# Reshaping an antibody against an EfeO-type cupredoxin-like domain

The target is an EfeO-type cupredoxin-like domain-containing protein: MSRYSRTPIWSWRAALAFGGLATALLAAGHAPASTTRDVGINGFKYAPPVLTVPTGTTVRWTNQDEESHTVTSATGAFTSAGLSNEETFAETFTRPGRYQYFCALHPHMRATVVVE

The starting antibody Fv, with heavy and light chains each numbered sequentially: VH: EVQLLESGGGLVQPGGSLRLSCAASGFTSLPLFESWVRQAPGKGLEWVSSIWPTGGKTYYADSVKGRFTISRDNSKNTLYLQMNSLRAEDTAVYYCARLPLDTQAPGGLRIVWGQGTTVTVSS VL: QAVLTQPASLSASPGASASLTCTLRSGISVGHWEIYWYQQKPGSPPQYLLRYNSESDKQQGSGVPSRFSGSKDASANAGILLISGLQSEDEADYYCMILHSNGQVFGGGTKLTVL

Predicted complex (target, then binder):
């Protein structure tokens, strides 16, 4: 069985957001971040759909829907299993970049972590 | 491209056991999600079991809970279904299905099915 | 209640259109689910036709003619497979599926007869 064909999961324009503030990123982005940032999964959506964090940030997703969802990298760099209601997944981002992800069960659900 | 081949079907007595295998060809990353689906003669398609290779979470249809076990061997990239305490109503063609992550094309996610292997449980 | 309900049979004439419905159980909104469609001919495995979420998020299976298309009817809480310009080879069983509760949940199938 084949799956649907999609428009690209990741944005080709990823470079847009980073360049203009390189000086600020260098000053802040080299410190180890122990900060955890939260993303909610509710109503078949990730909130916020775009999250910008410094390098070293741990992002934690919590599924607030009764239906299971995943956090799956478009490139395969990371994936959760199916997260049941109130289950969490966490990923620590150590390299700058744009990390597109989606729900493997509901691939129209898409979001991005921007790491600066 | 990933192709799936099921094997291990056959004729077995009620109460017996069989182990089905689903081999993948091609050099892809681990699949995101895998399932077994069956079709009894003259009947519709019925989901049997699923596994998330990451974390090893497994799910079963009520009709097979406690009797069937889904698993995989990551080193062989092979999916298994251990079927115990088989009943006549388990007679079916069994298909494996995978949700691979295809990084080569936009919208490359798709569920890939095998050709099926036949299990006959006959008293 | 079944998660997906399909009529057991449907008949239509060559050259006409057939509209095959896949109704989701109350409490499951068709707007949240991608609807997958499969065709199965006697003695053969099911073959993927297409999936539909929205006009901007859909996929035709490889080699599947454009006369097969998907849609949704929100007021009926249903996915729709439309087959236009029916041909005798379209006579088959048609299944809908959604990825629900970590499983591939299928409808009961519709036998399409082309007379």
């Amino acid at each position: 069985m084949s799956r649907y064909s999609r428009t690209p999961i990741w944005s080709w324009r990823a470079a847009l957001a980073f360049g203009g503030l390189a000086t600020a990123l260098l000053a802040a982005g080299h410190a180890p971040a122990s900060t955890t940032r939260d993303v909610g999964i509710n109503g078949f959506k990730y909130a916020p759909p775009v999250l910008t964090v410094p390098t070293g940030t741990t992002v934690r997703w919590t599924n607030q829907d009764e239906e299971s969802h995943t956090v799956t990298s478009a490139t395969g760099a990371f994936t959760s299993a199916g997260l049941s209601n109130e289950e969490t997944f966490a990923e620590t981002f150590t390299r700058p970049g744009r990390y597109q992800y989606f729900c493997a069960l509901h691939p129209h659900m898409r979001a991005t972590v921007v790491v600066e | 491209e990933v192709q799936l081949l099921e094997s291990g079907g056959g004729l077995v007595q009620p109460g017996g056991s069989l182990r089905l295998s689903c081999a993948a060809s091609g050099f892809t990353s681990l699949p995101l999600f895998e399932s077994w689906v069956r079709q009894a003669p003259g009947k519709g398609l019925e989901w049997v079991s699923s596994i998330w290779p990451t974390g090893g979470k497994t799910y079963y249809a009520d009709s097979v809970k406690g009797r069937f076990t889904i698993s995989r061997d990551n080193s062989k990239n092979t999916l298994y279904l251990q079927m115990n305490s088989l009943r006549a109503e388990d007679t079916a063609v069994y298909y494996c299905a995978r949700l691979p992550l295809d990084t080569q094309a936009p919208g490359g996610l798709r569920i890939v099915w095998g050709q099926g292997t036949t299990v006959t449980v006959s008293s | 209640q079944a998660v997906l309900t399909q009529p057991a049979s449907l008949s239509a004439s060559p050259g006409a259109s057939a509209s095959l419905t896949c109704t989701l159980r109350s409490g499951i909104s068709v707007g949240h689910w991608e609807i997958y469609w499969y065709q199965q001919k006697p003695g053969s495995p099911p073959q993927y036709l297409l999936r539909y979420n929205s006009e901007s998020d859909k996929q035709q299976g490889s080699g599947v003619p454009s006369r097969f298309s998907g849609s949704k009817d929100a007021s009926a809480n249903a996915g729709i497979l439309l087959i236009s310009g029916l041909q005798s080879e379209d006579e088959a069983d048609y299944y809908c599926m959604i990825l629900h509760s970590n499983g591939q949940v299928f409808g009961g199938g519709t036998k399409l007869t082309v007379l």

All structures and binding effects here are computed predictions, not measurements.

## 1. Light H100L

Light His100, in CDR-L3, only grazes target Glu67. Swapping it for leucine seems unfavorable to predicted binding, so the starting design remains the reference. Leu100 brushes target Leu105 instead, the antibody shifts, and light Trp33 and Ser101 both lose Glu67. A polar residue may better support the loops around this acid.

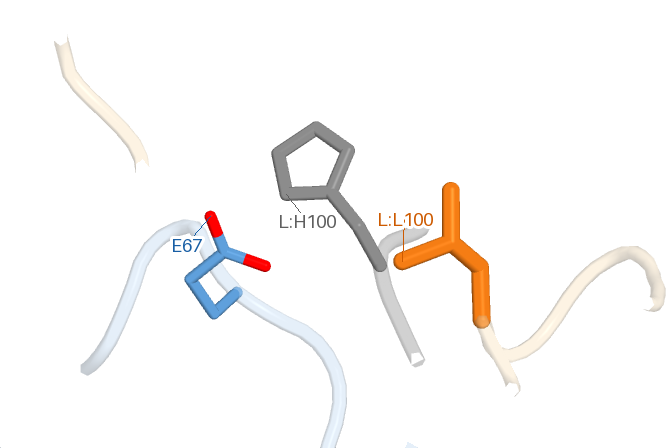
Light H100L near target Glu67, with the old side chain gray, the new one orange and target residues blue. Here and below, any dashes link polar atoms that lie close in one sampled model; the text goes by what most predictions agree on, which may be fewer bonds.

## 2. Light H32T

Light His32, in CDR-L1, rests against target Phe44. Threonine is expected to lower affinity. It keeps Phe44 and adds a backbone hydrogen bond to target His108, but the pose moves and heavy Leu32 leaves target Thr72. The rearrangement may cost more than the bond returns.

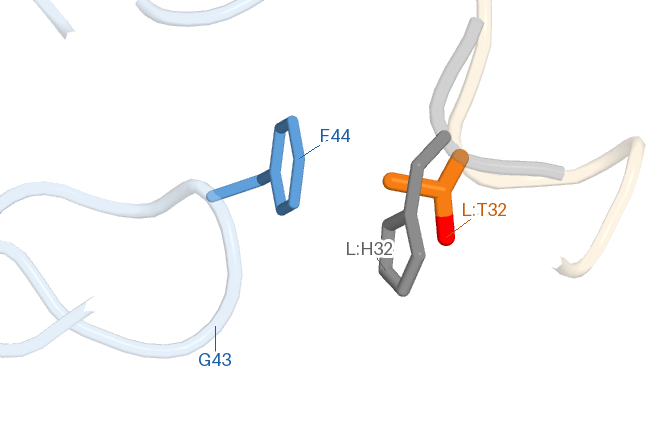
Light H32T beside target Gly43 and Phe44.

## 3. Light H32D

The same histidine against target Phe44 now becomes aspartate. This candidate is predicted to bind more tightly and becomes the reference. Asp32 makes the same contacts as threonine, but in this shifted pose the backbone of light Leu99 also hydrogen-bonds to target His106. A short acid may help seat both loops.

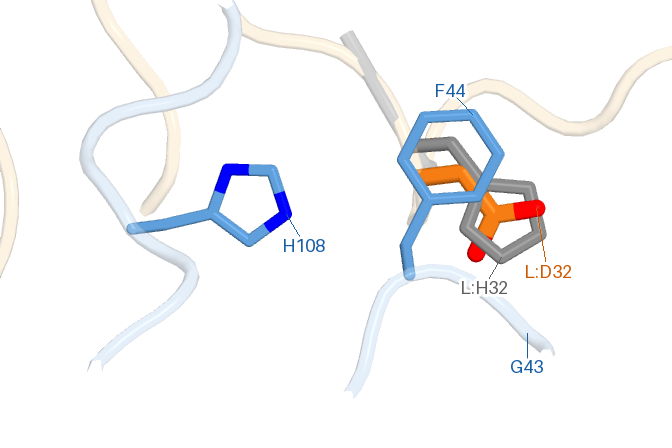
Light H32D with target Gly43, Phe44 and His108.

## 4. Light D32P

Proline replaces light Asp32, which touches target Phe44 and bonds through its backbone to His108. What this produces is weaker modelled binding. Both contacts survive, so they don't explain the result; the lost charge or a stiffer backbone might.

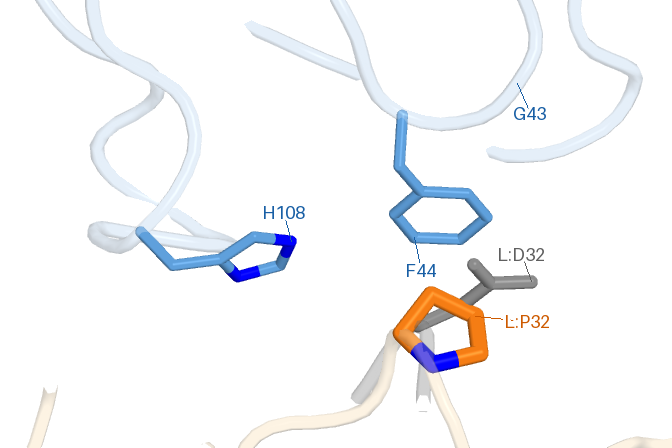
Light D32P with target Gly43, Phe44 and His108.

## 5. Light D32I

Next, isoleucine takes light Asp32's place beside target Phe44 and His108. The swap looks strongly unfavorable to predicted binding. The backbone bond remains, but Phe44 packing disappears, and heavy Leu99 and Leu109 lose target Ala104 and Phe102, respectively. Like threonine, isoleucine branches close to the backbone, a shape that may fit poorly here.

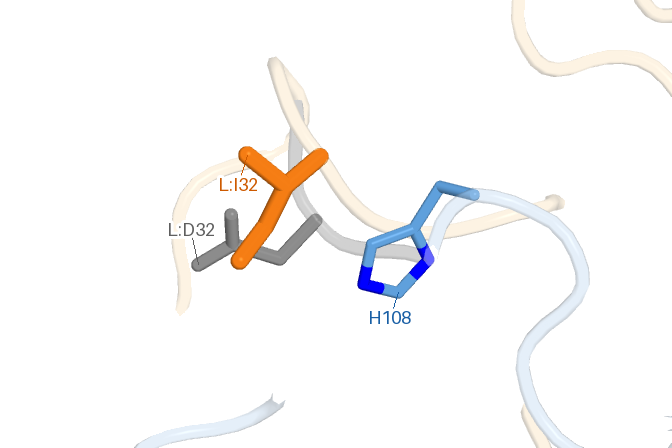
Light D32I near target His108, with the old binder laid onto the new pose.

## 6. Heavy Q104S

Heavy Gln104, in CDR-H3, has no lasting contact with the target. Serine is expected to lower affinity sharply. It makes no steady contact either, but target Ala104 trades heavy Leu99 for heavy Leu32, and light Glu34 loses its bond to the backbone of target His108. The longer side chain may support the loop's shape.

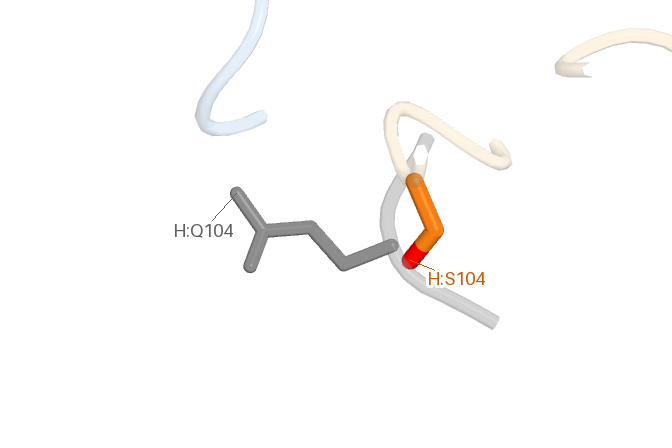
Heavy Q104S, with the old binder laid onto the new pose and no target residue close enough to draw.

## 7. Heavy Q104E

The same glutamine, with no regular target partner, becomes glutamate. Predicted binding is on par with the reference, which keeps Gln104. Glutamate also finds no steady partner. It is nearly glutamine's shape, which suggests that length matters more here than charge.

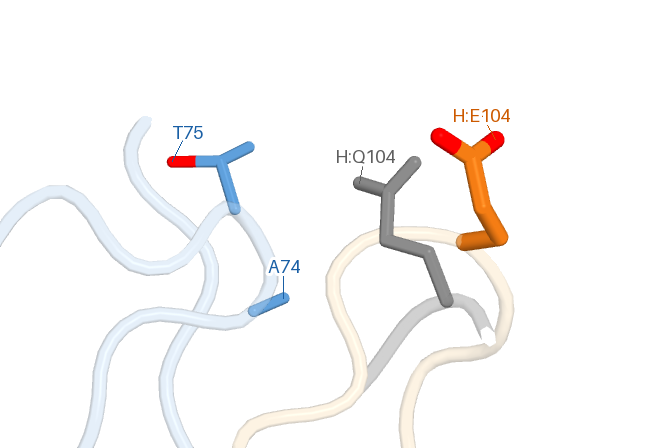
Heavy Q104E near target Ala74 and Thr75.

## 8. Light N102H

Light Asn102, in CDR-L3, hydrogen-bonds to target Ser68. What histidine brings is much weaker predicted binding. His102 has no stable target contact, light Asp32 loses its bond to target His108, and heavy Leu32 leaves target Thr79. The ring may be too bulky to sit where the amide does.

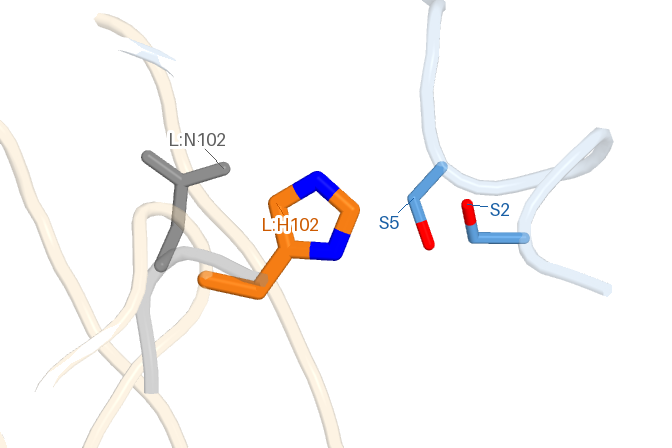
Light N102H with target Ser2 and Ser5, the old binder overlaid on the new pose.

## 9. Light W33Y

Light Trp33, in CDR-L1, lies against target Phe44, Glu67 and His106. Tyrosine seems favorable to predicted binding, and it joins Asp32 in the reference. Tyr33 keeps Phe44 and His106 and hydrogen-bonds to Glu67. As the pose adjusts, light His100 also bonds to Glu67, and heavy Leu32 and Leu101 reach target Ala104 and Phe102, though some packing at target Thr79 and His108 goes. A hydroxyl-tipped ring probably suits this mix of aromatic and acidic neighbors.

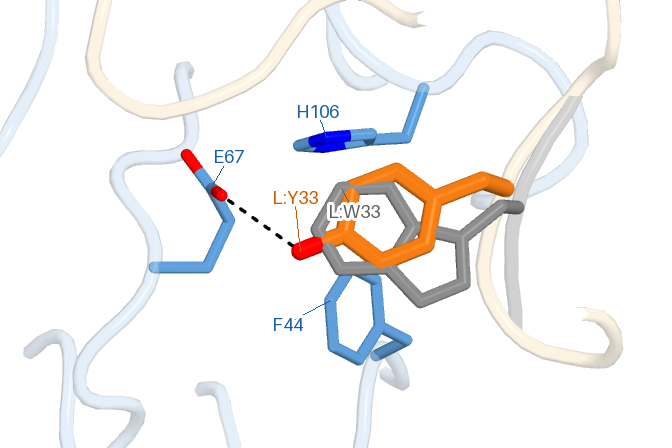
Light W33Y among target Phe44, Glu67 and His106.

## 10. Light E34A

Light Glu34 lies along target His106, Pro107 and His108, hydrogen-bonding to both the backbone and side chain of His108. Alanine is expected to reduce affinity greatly. It only skims Pro107, the antibody moves, and heavy Leu32 and Phe33 lose packing. Removing the carboxylate probably removes an anchor for the wider interface.

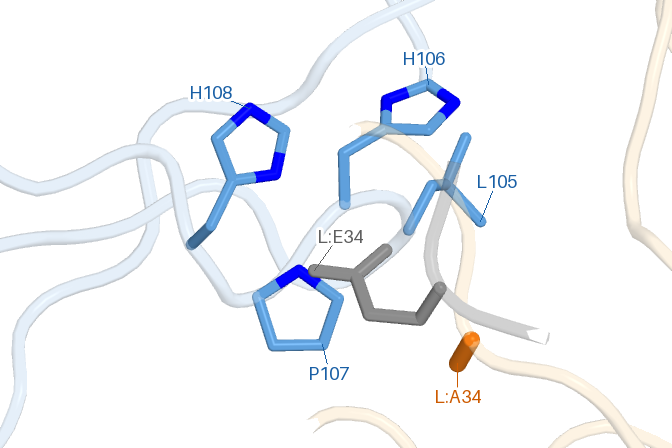
Light E34A beside target Leu105, His106, Pro107 and His108.

## 11. Light N53D

Light Asn53, in CDR-L2, sits against target His108. With aspartate, the candidate is predicted to bind more loosely than the reference. That contact stays, but heavy Phe33 and Leu101 lose target Leu105 and Phe102. Light Asp32 and Glu34 already flank His108, so another acid may crowd in too much negative charge.

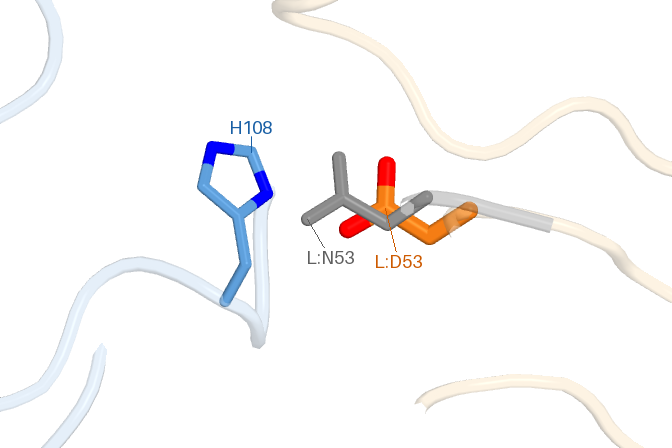
Light N53D beside target His108.

## 12. Light N102S

Serine replaces light Asn102, the hydrogen-bond partner of target Ser68. The result is far weaker computed binding. Ser102 still makes the bond, but the pose changes and heavy Leu99 comes off target Ala104. Taken with the histidine swap, this suggests that asparagine's particular size sets the spacing here.

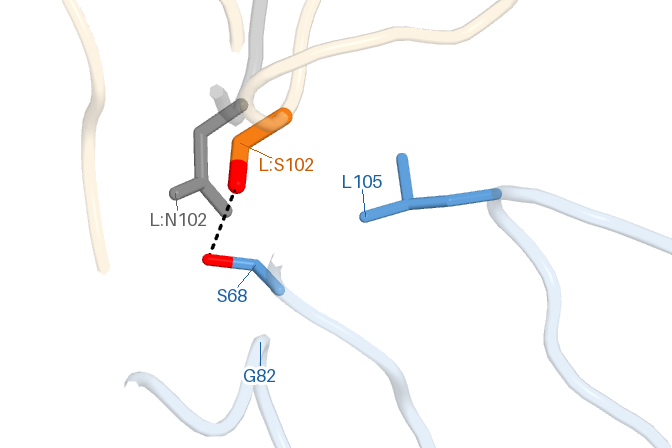
Light N102S with target Ser68, Gly82 and Leu105.

## 13. Light L99I

Light Leu99, in CDR-L3, touches target Leu105 and bonds through its backbone to His106. Isoleucine appears unfavorable to modelled binding. Both contacts persist, but the antibody shifts: heavy Leu101 leaves target Phe102 while heavy Pro106 meets target Arg110. Branching near the backbone may disturb how the loop sits.

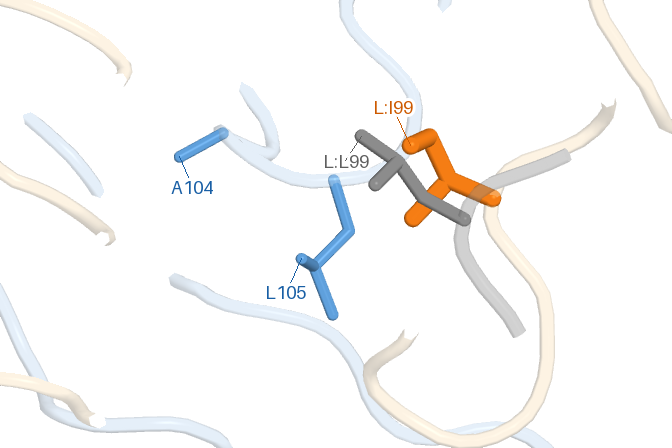
Light L99I near target Ala104 and Leu105.

## 14. Light L99H

Histidine now takes light Leu99's place against target Leu105 and His106. It is expected to leave affinity about intact, and the reference keeps leucine. His99 preserves both contacts, suggesting that shape counts for more than hydrophobicity. Heavy Leu101 loses target Phe102 here too, so that loss alone is unlikely to explain isoleucine's result.

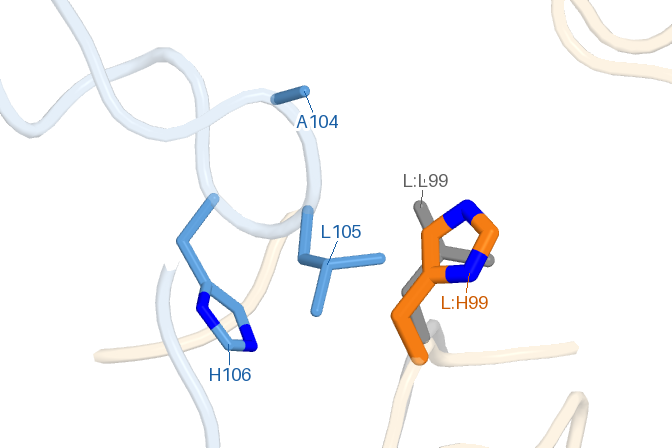
Light L99H with target Ala104, Leu105 and His106.

## 15. Light D32E

Light Asp32, in contact with target Phe44 and His108, grows by one carbon to glutamate. The candidate is predicted to be a looser binder than the reference. Local contacts hold, while heavy Leu32 and Leu101 lose packing. Those same losses are tolerated with light L99H, so the cause is unclear, but charge alone seems insufficient.

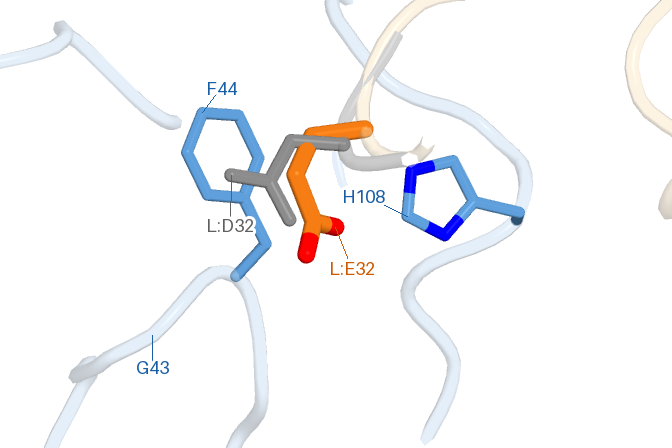
Light D32E with target Gly43, Phe44 and His108.

## 16. Light Y33R

Light Tyr33 nestles against target Phe44 and His106 and hydrogen-bonds to Glu67. What arginine yields is weaker predicted binding. Arg33 keeps only Phe44, forming no salt bridge with Glu67, and light Leu99 loses its bond to target His106. An aromatic ring probably serves this site better than a flexible positive charge.

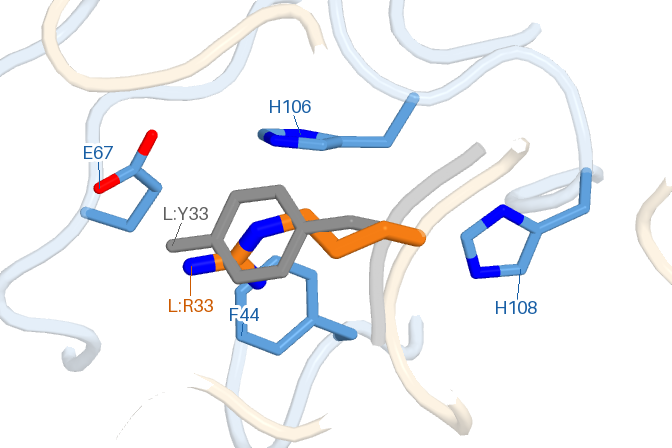
Light Y33R among target Phe44, Glu67, His106 and His108.

## The final design

The best candidate overall is light H32D+W33Y, which has a confidently modelled interface and is predicted to bind far better than the start.

Its sequence: VH: EVQLLESGGGLVQPGGSLRLSCAASGFTSLPLFESWVRQAPGKGLEWVSSIWPTGGKTYYADSVKGRFTISRDNSKNTLYLQMNSLRAEDTAVYYCARLPLDTQAPGGLRIVWGQGTTVTVSS VL: QAVLTQPASLSASPGASASLTCTLRSGISVGDYEIYWYQQKPGSPPQYLLRYNSESDKQQGSGVPSRFSGSKDASANAGILLISGLQSEDEADYYCMILHSNGQVFGGGTKLTVL

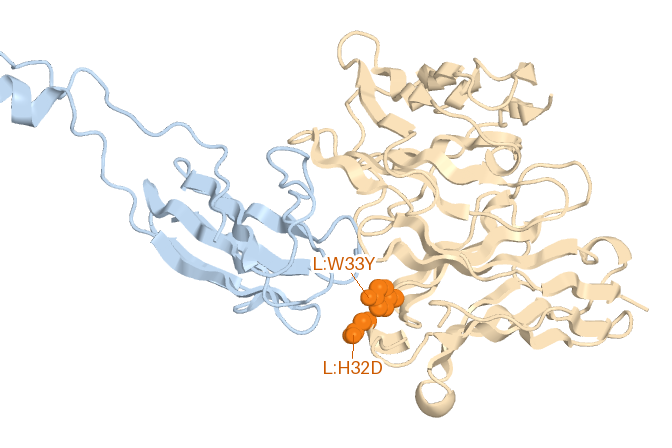
The final complex, with the target pale blue, the binder pale orange and the side chains of light H32D+W33Y as orange spheres.

## What this target wants

Around target Phe44, Glu67 and His106 to His108, the predictions favor a short acid at light 32, an aromatic ring with a hydroxyl at light 33, and a hydrogen-bonding glutamate at light 34. In light CDR-L3, they favor leucine or histidine at 99 against target Leu105, polar His100 toward target Glu67, and Asn102 toward target Ser68.

The heavy chain supplies mostly hydrophobic packing, through Leu32, Phe33, Trp52 and the CDR-H3 leucines, on a surface that includes target Phe102, Ala104 and Leu105. Heavy Lys57 adds a salt bridge to target Glu87. None of these positions is varied here, so their preferences are untested.

The predictions argue against threonine or isoleucine at light 32, isoleucine at light 99, an extra acid at light 53, and trimming light Glu34 or heavy Gln104. They also show that a swap can keep every local contact and still weaken modelled binding, so each one is best judged across the whole interface.